# Fitting a nanobody to the strands of a DUF306 domain

The surface this nanobody covers is a stretch of beta strands, with a loop alongside, on a DUF306 domain-containing protein from Leptomonas.

Target sequence: MKMSILFDKYNVEEFDSAPFTEHATVVFTKGEIGMMGLHAKVANVMSGDLHDQNHVLKGLVISTMMYGTETQMELERALSHGCDSGMAYKLRGGKVTLTTDSHTIVLTPQ

Starting nanobody: QVQLVESGGGLVQPGRSLRLSCAASGYNFSGFIMAWYRQAPGKQRELVASILDPSFISYADSVKGRFTISRDNGKNTVYLQMNSLKPEDTAVYYCNVFPRDYWGQGTQVTVSS

Predicted starting complex, target first:
């Protein structure tokens, strides 16, 4: 299964098995060879290059410096730490589930 | 080898408009976030607007409703349409490929009576 199946725009539907009620977007784009771009808009704009190793995405994500609601900031921290430590992904029923050491994030296509 | 060149700055009266352009070369930046930052004298550089595509755009609160970011991927160029300019918008405006350390030299925008 190729990494390119993730290239799309998504809304964050769930965070830790609860509906995510703020508007948040995650986009995966084609990057340089062997890499994928992650771009997120929560309170901040976040961007980084990720590589895929055994269905785990990993890479450094950089964020702008704005304050959001606590709910938004929790999601941003989960994405940033998840990318740094590794995020497993599964594609099921058109939804992408990202799983980190501490969190689960469910993405639905826009 | 990557080069970003801003243009379109100038001196204008409050309430007028300017359009900034940033021409990128050395790489095709489709699929990357392009951003405009600004820095006024004695202040830190701040994000003004960013764009991945028309459905992924962000603005600083201070410019929402007045500024519009857009891009033309065929020309590898990003634009900032600045309407209803205020003295507070006076700054050097920089183009950036967020979050990389690719910056232009900046273009001065001065809004003054």

Any effect on binding described here is estimated from structural models and has not been tested in the lab. Each step edits the baseline, the best design so far. Numbering runs sequentially along each chain and follows no antibody scheme. Target residues are labelled as such, and all others belong to the nanobody, mostly to its binding loops, CDR1 to CDR3.

## The loops around target His39

Q: Step 1 changes Tyr27 to Leu in CDR1 and Leu52 to Ala in CDR2. Tyr27 grazes target Glu32, while Leu52 rests on target Val27 and His39. What happens?

A: Predicted binding is greatly reduced, and the model finds no reliable pose. Alanine is probably too short to cover that patch, though the Tyr27 edit may contribute.

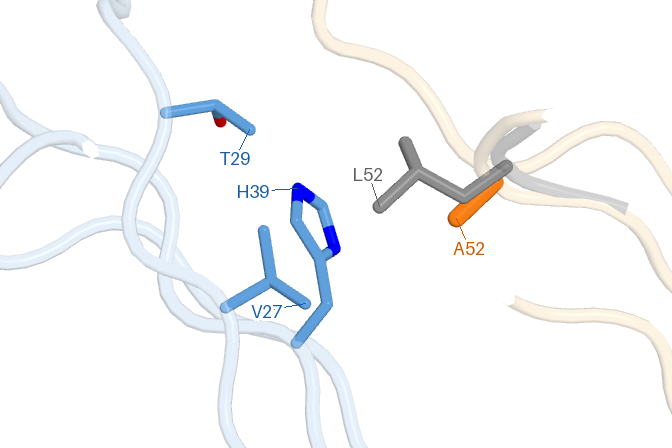
Leu52 to Ala, overlaid on the earlier pose near target Val27, Thr29 and His39, with old side chains gray, new ones orange and target residues blue. Only one of the repeated predictions is pictured each time, with dashes for its possible hydrogen bonds; the text follows the consensus of the predictions, so the two can differ.

Q: Step 2 makes Gly31 to Thr in CDR1 and Pro99 to Gly in CDR3. The backbone of Gly31 hydrogen-bonds to target Thr29 and His39, and Pro99 lies against target Ser47 and Ile62. How does this compare?

A: It is a predicted gain and becomes the baseline. Thr31 keeps both bonds and adds packing on target Thr29. Gly99 only brushes target Ile62, and Phe98 loses its packing there. The added threonine surface may outweigh those losses, although glycine's flexibility could also help.

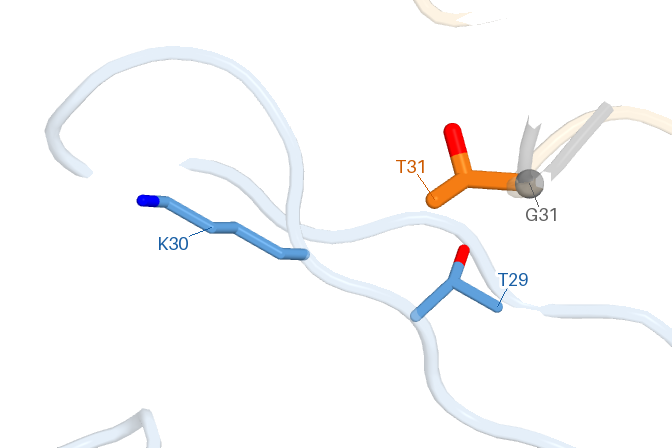
Gly31 to Thr beside target Thr29 and Lys30.

Q: What about step 3, Ile33 to Ala with Phe56 to Tyr? Ile33 in CDR1 touches target His39, and Phe56 in CDR2 spans target Thr25, Val27, His39, Ala40 and Lys41.

A: Computed binding goes down sharply, leaving no dependable pose. Alanine removes nonpolar surface, and tyrosine may push a hydroxyl into an already snug site.

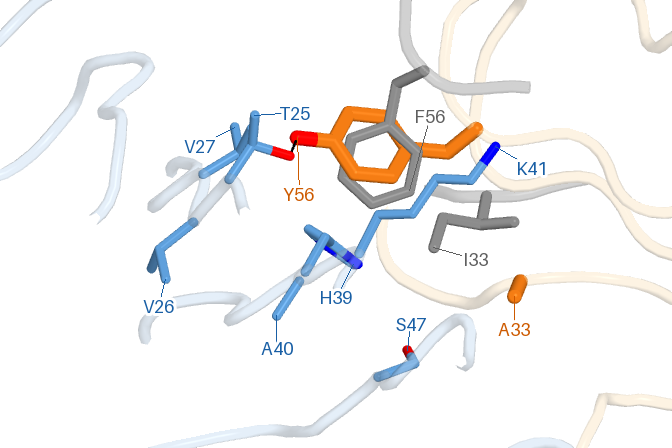
Phe56 to Tyr and Ile33 to Ala, with target Val27, His39, Ala40 and Lys41.

Q: Step 4 enlarges two CDR2 residues, Ser50 to Trp and Leu52 to Tyr. Ser50 just reaches target Val45, and Leu52 covers target Val27 and His39. Where does it land?

A: It scores far below the baseline, and its placement is uncertain. The two rings may need more room than the strands leave.

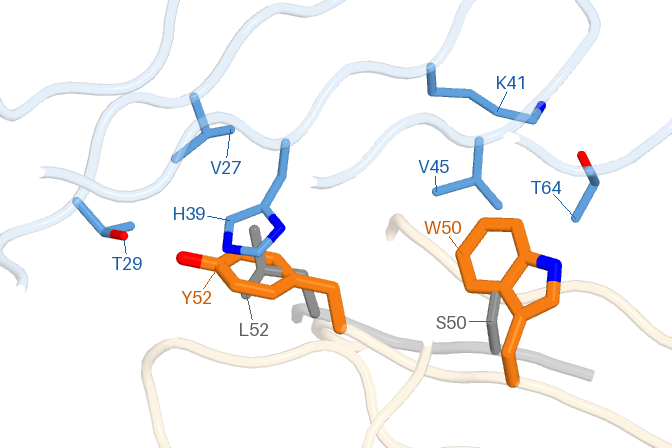
Leu52 to Tyr and Ser50 to Trp near target Val27, His39 and Val45.

## From target Thr29 across to Val45

Q: Step 5 tries Ile33 to Leu and Ser50 to Ile. The old residues pack on target His39 and skim target Val45, respectively. What follows?

A: Predicted binding is improved, and both edits carry forward. Leu33 still meets target His39. Ile50 now packs on target Val45, as does Phe56, while Phe98 gives up that contact. A medium-sized hydrocarbon plausibly suits the valine better than a small hydroxyl does, though Leu33 may share the credit.

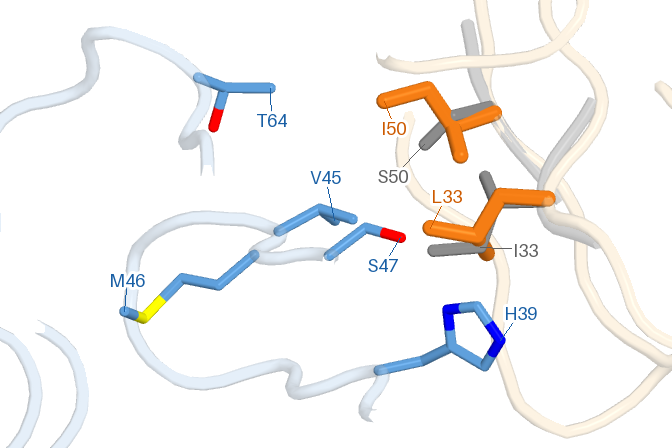
Ile33 to Leu and Ser50 to Ile by target His39, Val45 and Ser47.

Q: In step 6, the edits are Leu33 to Asn and Ser55 to Gln. Leu33 leans on target His39, and Ser55 in CDR2 hydrogen-bonds to target Lys9. Which way does it go?

A: The result is a large predicted loss. Asn33 hydrogen-bonds to target His39 and Ser47, and Phe98 gains packing on target Val45 and Ser63. However, Gln55 holds no steady contact, and Thr31 stops packing on target Thr29. The new bonds may not repay the cost of taking an amide out of water and losing the lysine bond.

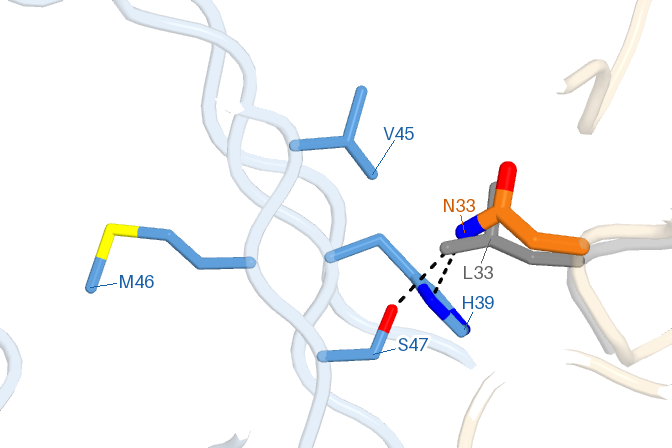
Leu33 to Asn among target His39, Val45, Met46 and Ser47.

Q: Step 7 pairs Thr31 to Gly with Leu33 to Phe. Thr31 packs on target Thr29 and bonds through its backbone to target His39, which Leu33 also touches. What is the effect?

A: Computed binding drops steeply, with no convincing pose. Glycine has no side chain to pack with, and the ring may crowd the histidine.

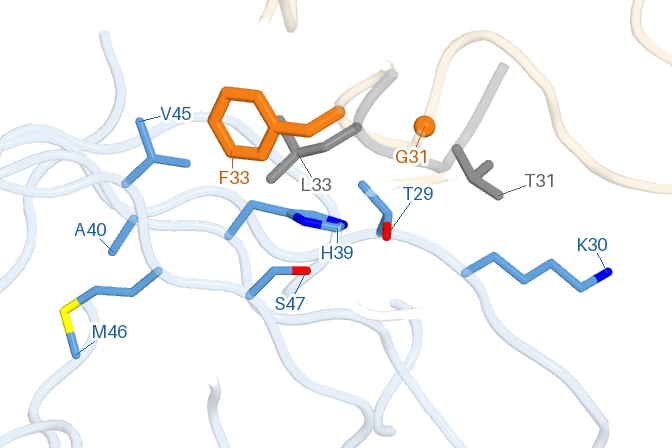
Leu33 to Phe and Thr31 to Gly near target Thr29, His39 and Val45.

Q: Step 8 brings Phe32 to Leu in CDR1 and Ile57 to Thr in CDR2. Phe32 has no steady target contact, and Ile57 by now only grazes target Lys41. Does anything change?

A: The design scores above the baseline and replaces it. Thr57 makes a backbone hydrogen bond to target Lys41, as Ile57 did at the start, while Leu32 stays off the target. Leu33 loses its packing on target His39, and Arg100 its salt bridge to target Asp49. These contacts do not clearly explain the gain, which may come from loop shape.

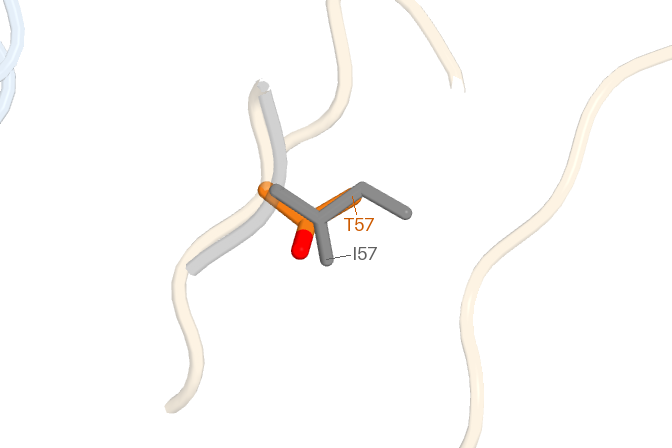
Ile57 to Thr, with no target residue near enough to draw.

## CDR2 and its neighbors over the strands

Q: Step 9 changes Asp53 to Met and Phe56 to Pro. Asp53 forms a salt bridge with target Lys9, and Phe56 covers six target residues, now including Val45. How does it fare?

A: Predicted binding falls a long way, and no pose is trustworthy. Methionine cannot pair with the lysine's charge, and proline both removes the aromatic face and constrains the backbone. Either could be responsible.

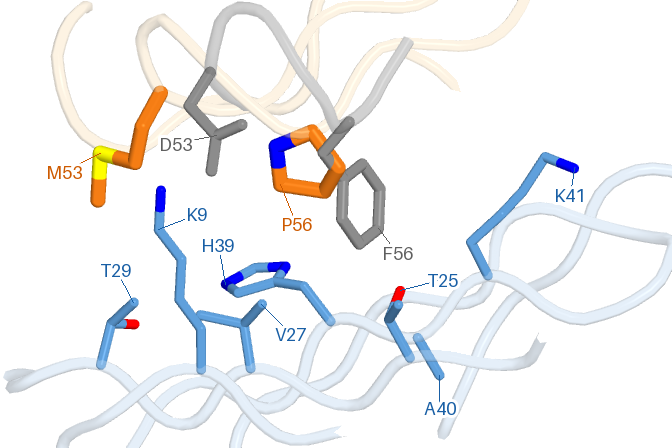
Phe56 to Pro and Asp53 to Met, with target Lys9, Val27, His39 and Lys41.

Q: Step 10 combines Thr31 to Trp, at the contact with target Thr29, and Phe56 to Gln, over the patch around target His39. What comes of it?

A: A heavy predicted loss follows, without a settled pose. Flexible, polar glutamine is probably a poor substitute for a flat ring, and tryptophan may be too bulky.

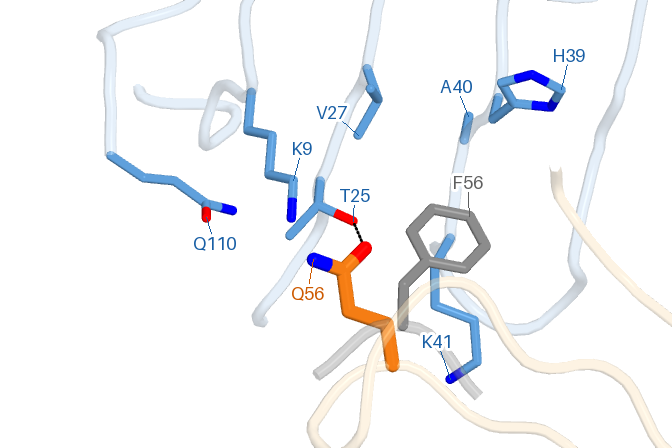
Phe56 to Gln near target Thr25, Val27, His39 and Lys41.

Q: Step 11 puts Phe56 to Tyr, on that same patch, alongside Tyr59 to Val in CDR2. Tyr59 lightly touches target Met66. What does the model say?

A: This scores well below the baseline and cannot be placed with confidence. Tyr56 has now accompanied two different edits with the same result, which casts suspicion on its hydroxyl without isolating it.

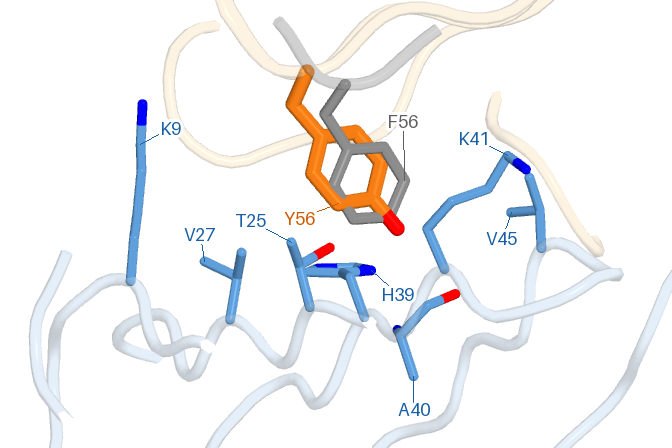
Phe56 to Tyr amid target Val27, His39, Ala40, Lys41 and Val45.

Q: Step 12 restores two starting residues, Ile50 to Ser and Gly99 to Pro. Ile50 packs on target Val45, and Gly99 brushes target Ile62. What is the outcome?

A: Predicted binding is reduced, though not drastically. Ser50 hardly reaches target Val45, while Pro99 packs on target Ser47 and Ile62 again. Tyr27 gains a hydrogen bond to target Glu32, Leu33 packs on target Val45, and framework Leu47 on target Thr64. Extra contacts evidently guarantee nothing: the isoleucine's fit or the glycine's freedom may matter more.

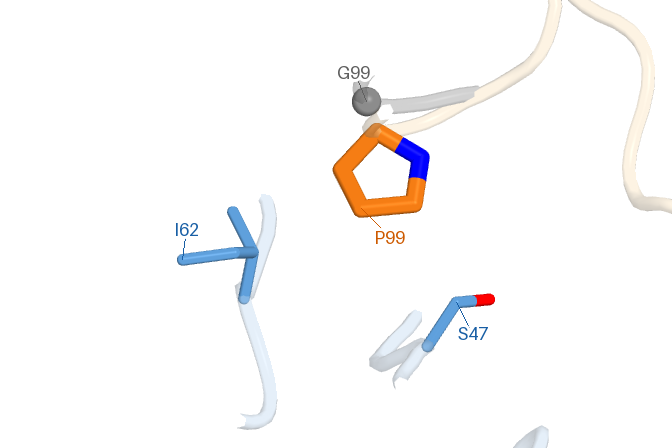
Gly99 to Pro beside target Ser47 and Ile62.

Q: How about step 13, Leu52 to Thr and Ser55 to His? Leu52 sits on target Val27 and His39, and Ser55 bonds to target Lys9.

A: Computed binding goes down markedly, and the pose is unresolved. Threonine offers less nonpolar reach than leucine, and histidine may be too large to reproduce serine's bond.

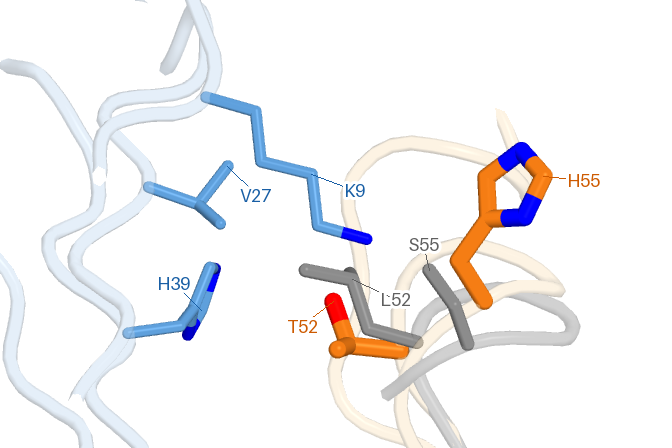
Leu52 to Thr and Ser55 to His, overlaid on the earlier pose by target Lys9, Val27 and His39.

Q: Step 14 makes Leu52 to Phe, again over target Val27 and His39, and Ser58 to Pro in CDR2. Ser58 skims target Val45 and Met66. What results?

A: The predicted loss is large, with no credible pose. Smaller and larger replacements for Leu52 have all accompanied losses, suggesting that its shape matters, although proline could also distort the backbone here.

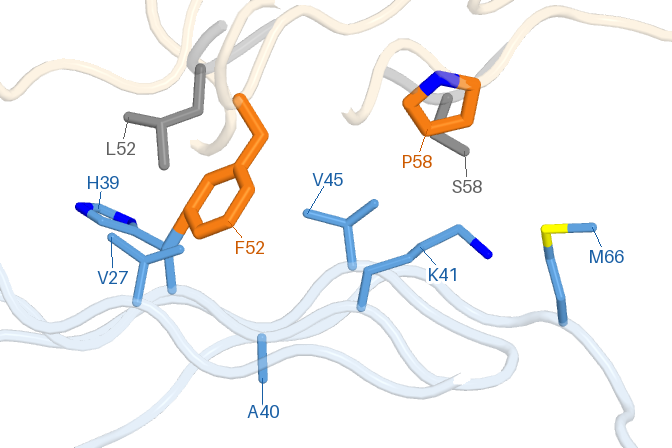
Leu52 to Phe and Ser58 to Pro near target Val27, His39, Val45 and Met66.

## Target His39 and its flanks

Q: Step 15 tries Thr31 to Gly with Leu33 to Pro. Thr31 packs on target Thr29, while Leu33 now only grazes target His39, Val45 and Ser47. How does it compare?

A: It scores below the baseline, short of a steep fall. Gly31 keeps only faint contact with target Thr29 and His39. Pro33 packs on target His39, and Phe98 adds target Val45 and Ser63. Losing the threonine's packing is a plausible cause, consistent with step 2, but proline's stiffness may count too.

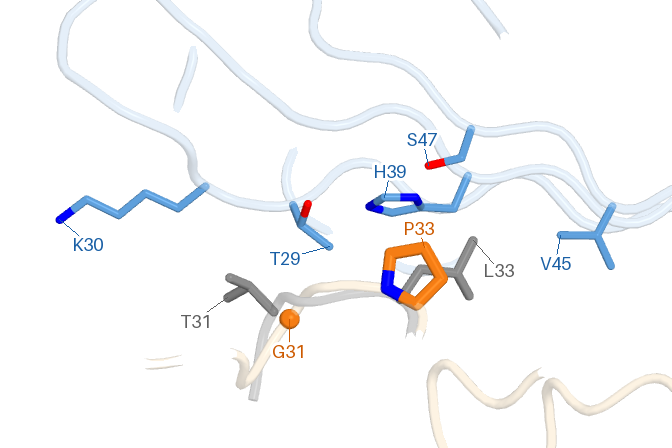
Thr31 to Gly and Leu33 to Pro by target Thr29, His39 and Ser47.

Q: Step 16 joins Phe56 to Tyr with Ser58 to Phe. Phe56 stretches from target Thr25 to Val45, and Ser58 lightly meets target Val45 and Met66. Which way does this one go?

A: Predicted binding is strongly reduced. Tyr56 loses target Thr25, keeps its other packing and hydrogen-bonds to the backbone of target Ala40. Phe58 packs on target Val45, Thr64 and Met66. The contacts alone do not explain the drop, but every Tyr56 variant has lost heavily, so the hydroxyl may unseat the ring.

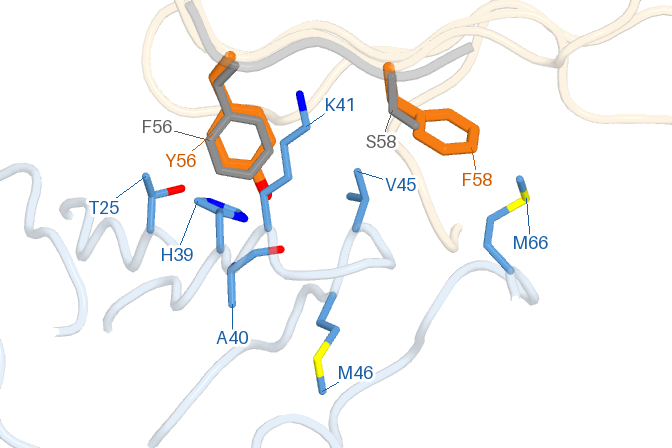
Phe56 to Tyr and Ser58 to Phe, with target Ala40, Lys41, Val45 and Met66.

Q: Step 17 trims Ser55 to Ala and Ser58 to Gly. The first serine bonds to target Lys9, and the second brushes target Val45 and Met66. What happens?

A: Computed binding ends up far lower. Neither new residue holds a steady contact, though Phe98 picks up target Ser63. As in step 6, the lost lysine bond is a likely factor, and glycine may also loosen CDR2.

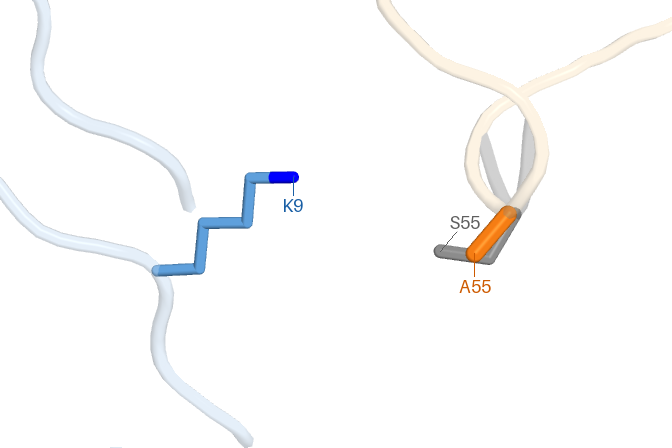
Ser55 to Ala next to target Lys9.

Q: Step 18 changes Leu33 to Tyr and Phe56 to Leu. Leu33 skims target His39, Val45 and Ser47, beside the broad patch under Phe56. Where does it land?

A: It is a substantial predicted loss. Tyr33 packs on target His39 and Val45 and bonds to the backbone of target Ala40, and Phe98 gains target Ser63. Leu56 retains only target Thr25 and Lys41. The new ring apparently cannot make up for the coverage that Phe56 provided.

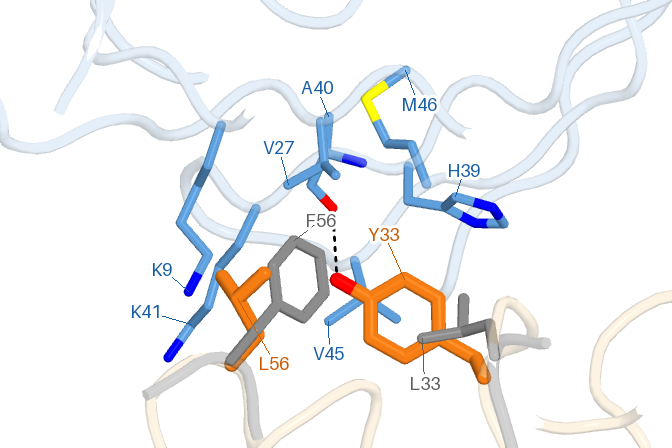
Phe56 to Leu and Leu33 to Tyr near target Val27, His39, Ala40 and Lys41.

## What this surface wants

The best design is the baseline from step 8, which carries Thr31, Leu32, Leu33, Ile50, Thr57 and Gly99. Its predicted binding is far better than at the start, and its interface is modelled with confidence.

Final nanobody: QVQLVESGGGLVQPGRSLRLSCAASGYNFSTLLMAWYRQAPGKQRELVAIILDPSFTSYADSVKGRFTISRDNGKNTVYLQMNSLKPEDTAVYYCNVFGRDYWGQGTQVTVSS

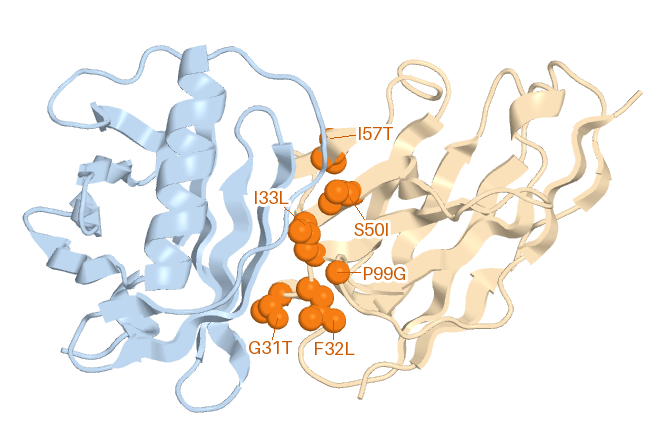
The whole final complex, target pale blue and nanobody pale orange, with changed side chains as orange spheres.

Because the edits came in pairs, each single-position preference is an inference. The predictions favor an interface carried by CDR2: phenylalanine at 56 across the patch around target His39, leucine at 52 on target Val27 and His39, and a medium aliphatic side chain such as Ile50 on target Val45. Target Lys9 appears to want an acid at 53 and a small hydroxyl at 55, while the backbone of Thr57 bonds to target Lys41.

Around that core, the models favor Thr31 against target Thr29, leucine at 33 and glycine at 99, and they place Phe98 on target Ser47, Ile62 and Thr64. They argue against resizing Leu52, replacing Phe56 even with tyrosine, giving up the Lys9 contacts, or adding aromatic bulk at 31, 33, 50 or 58.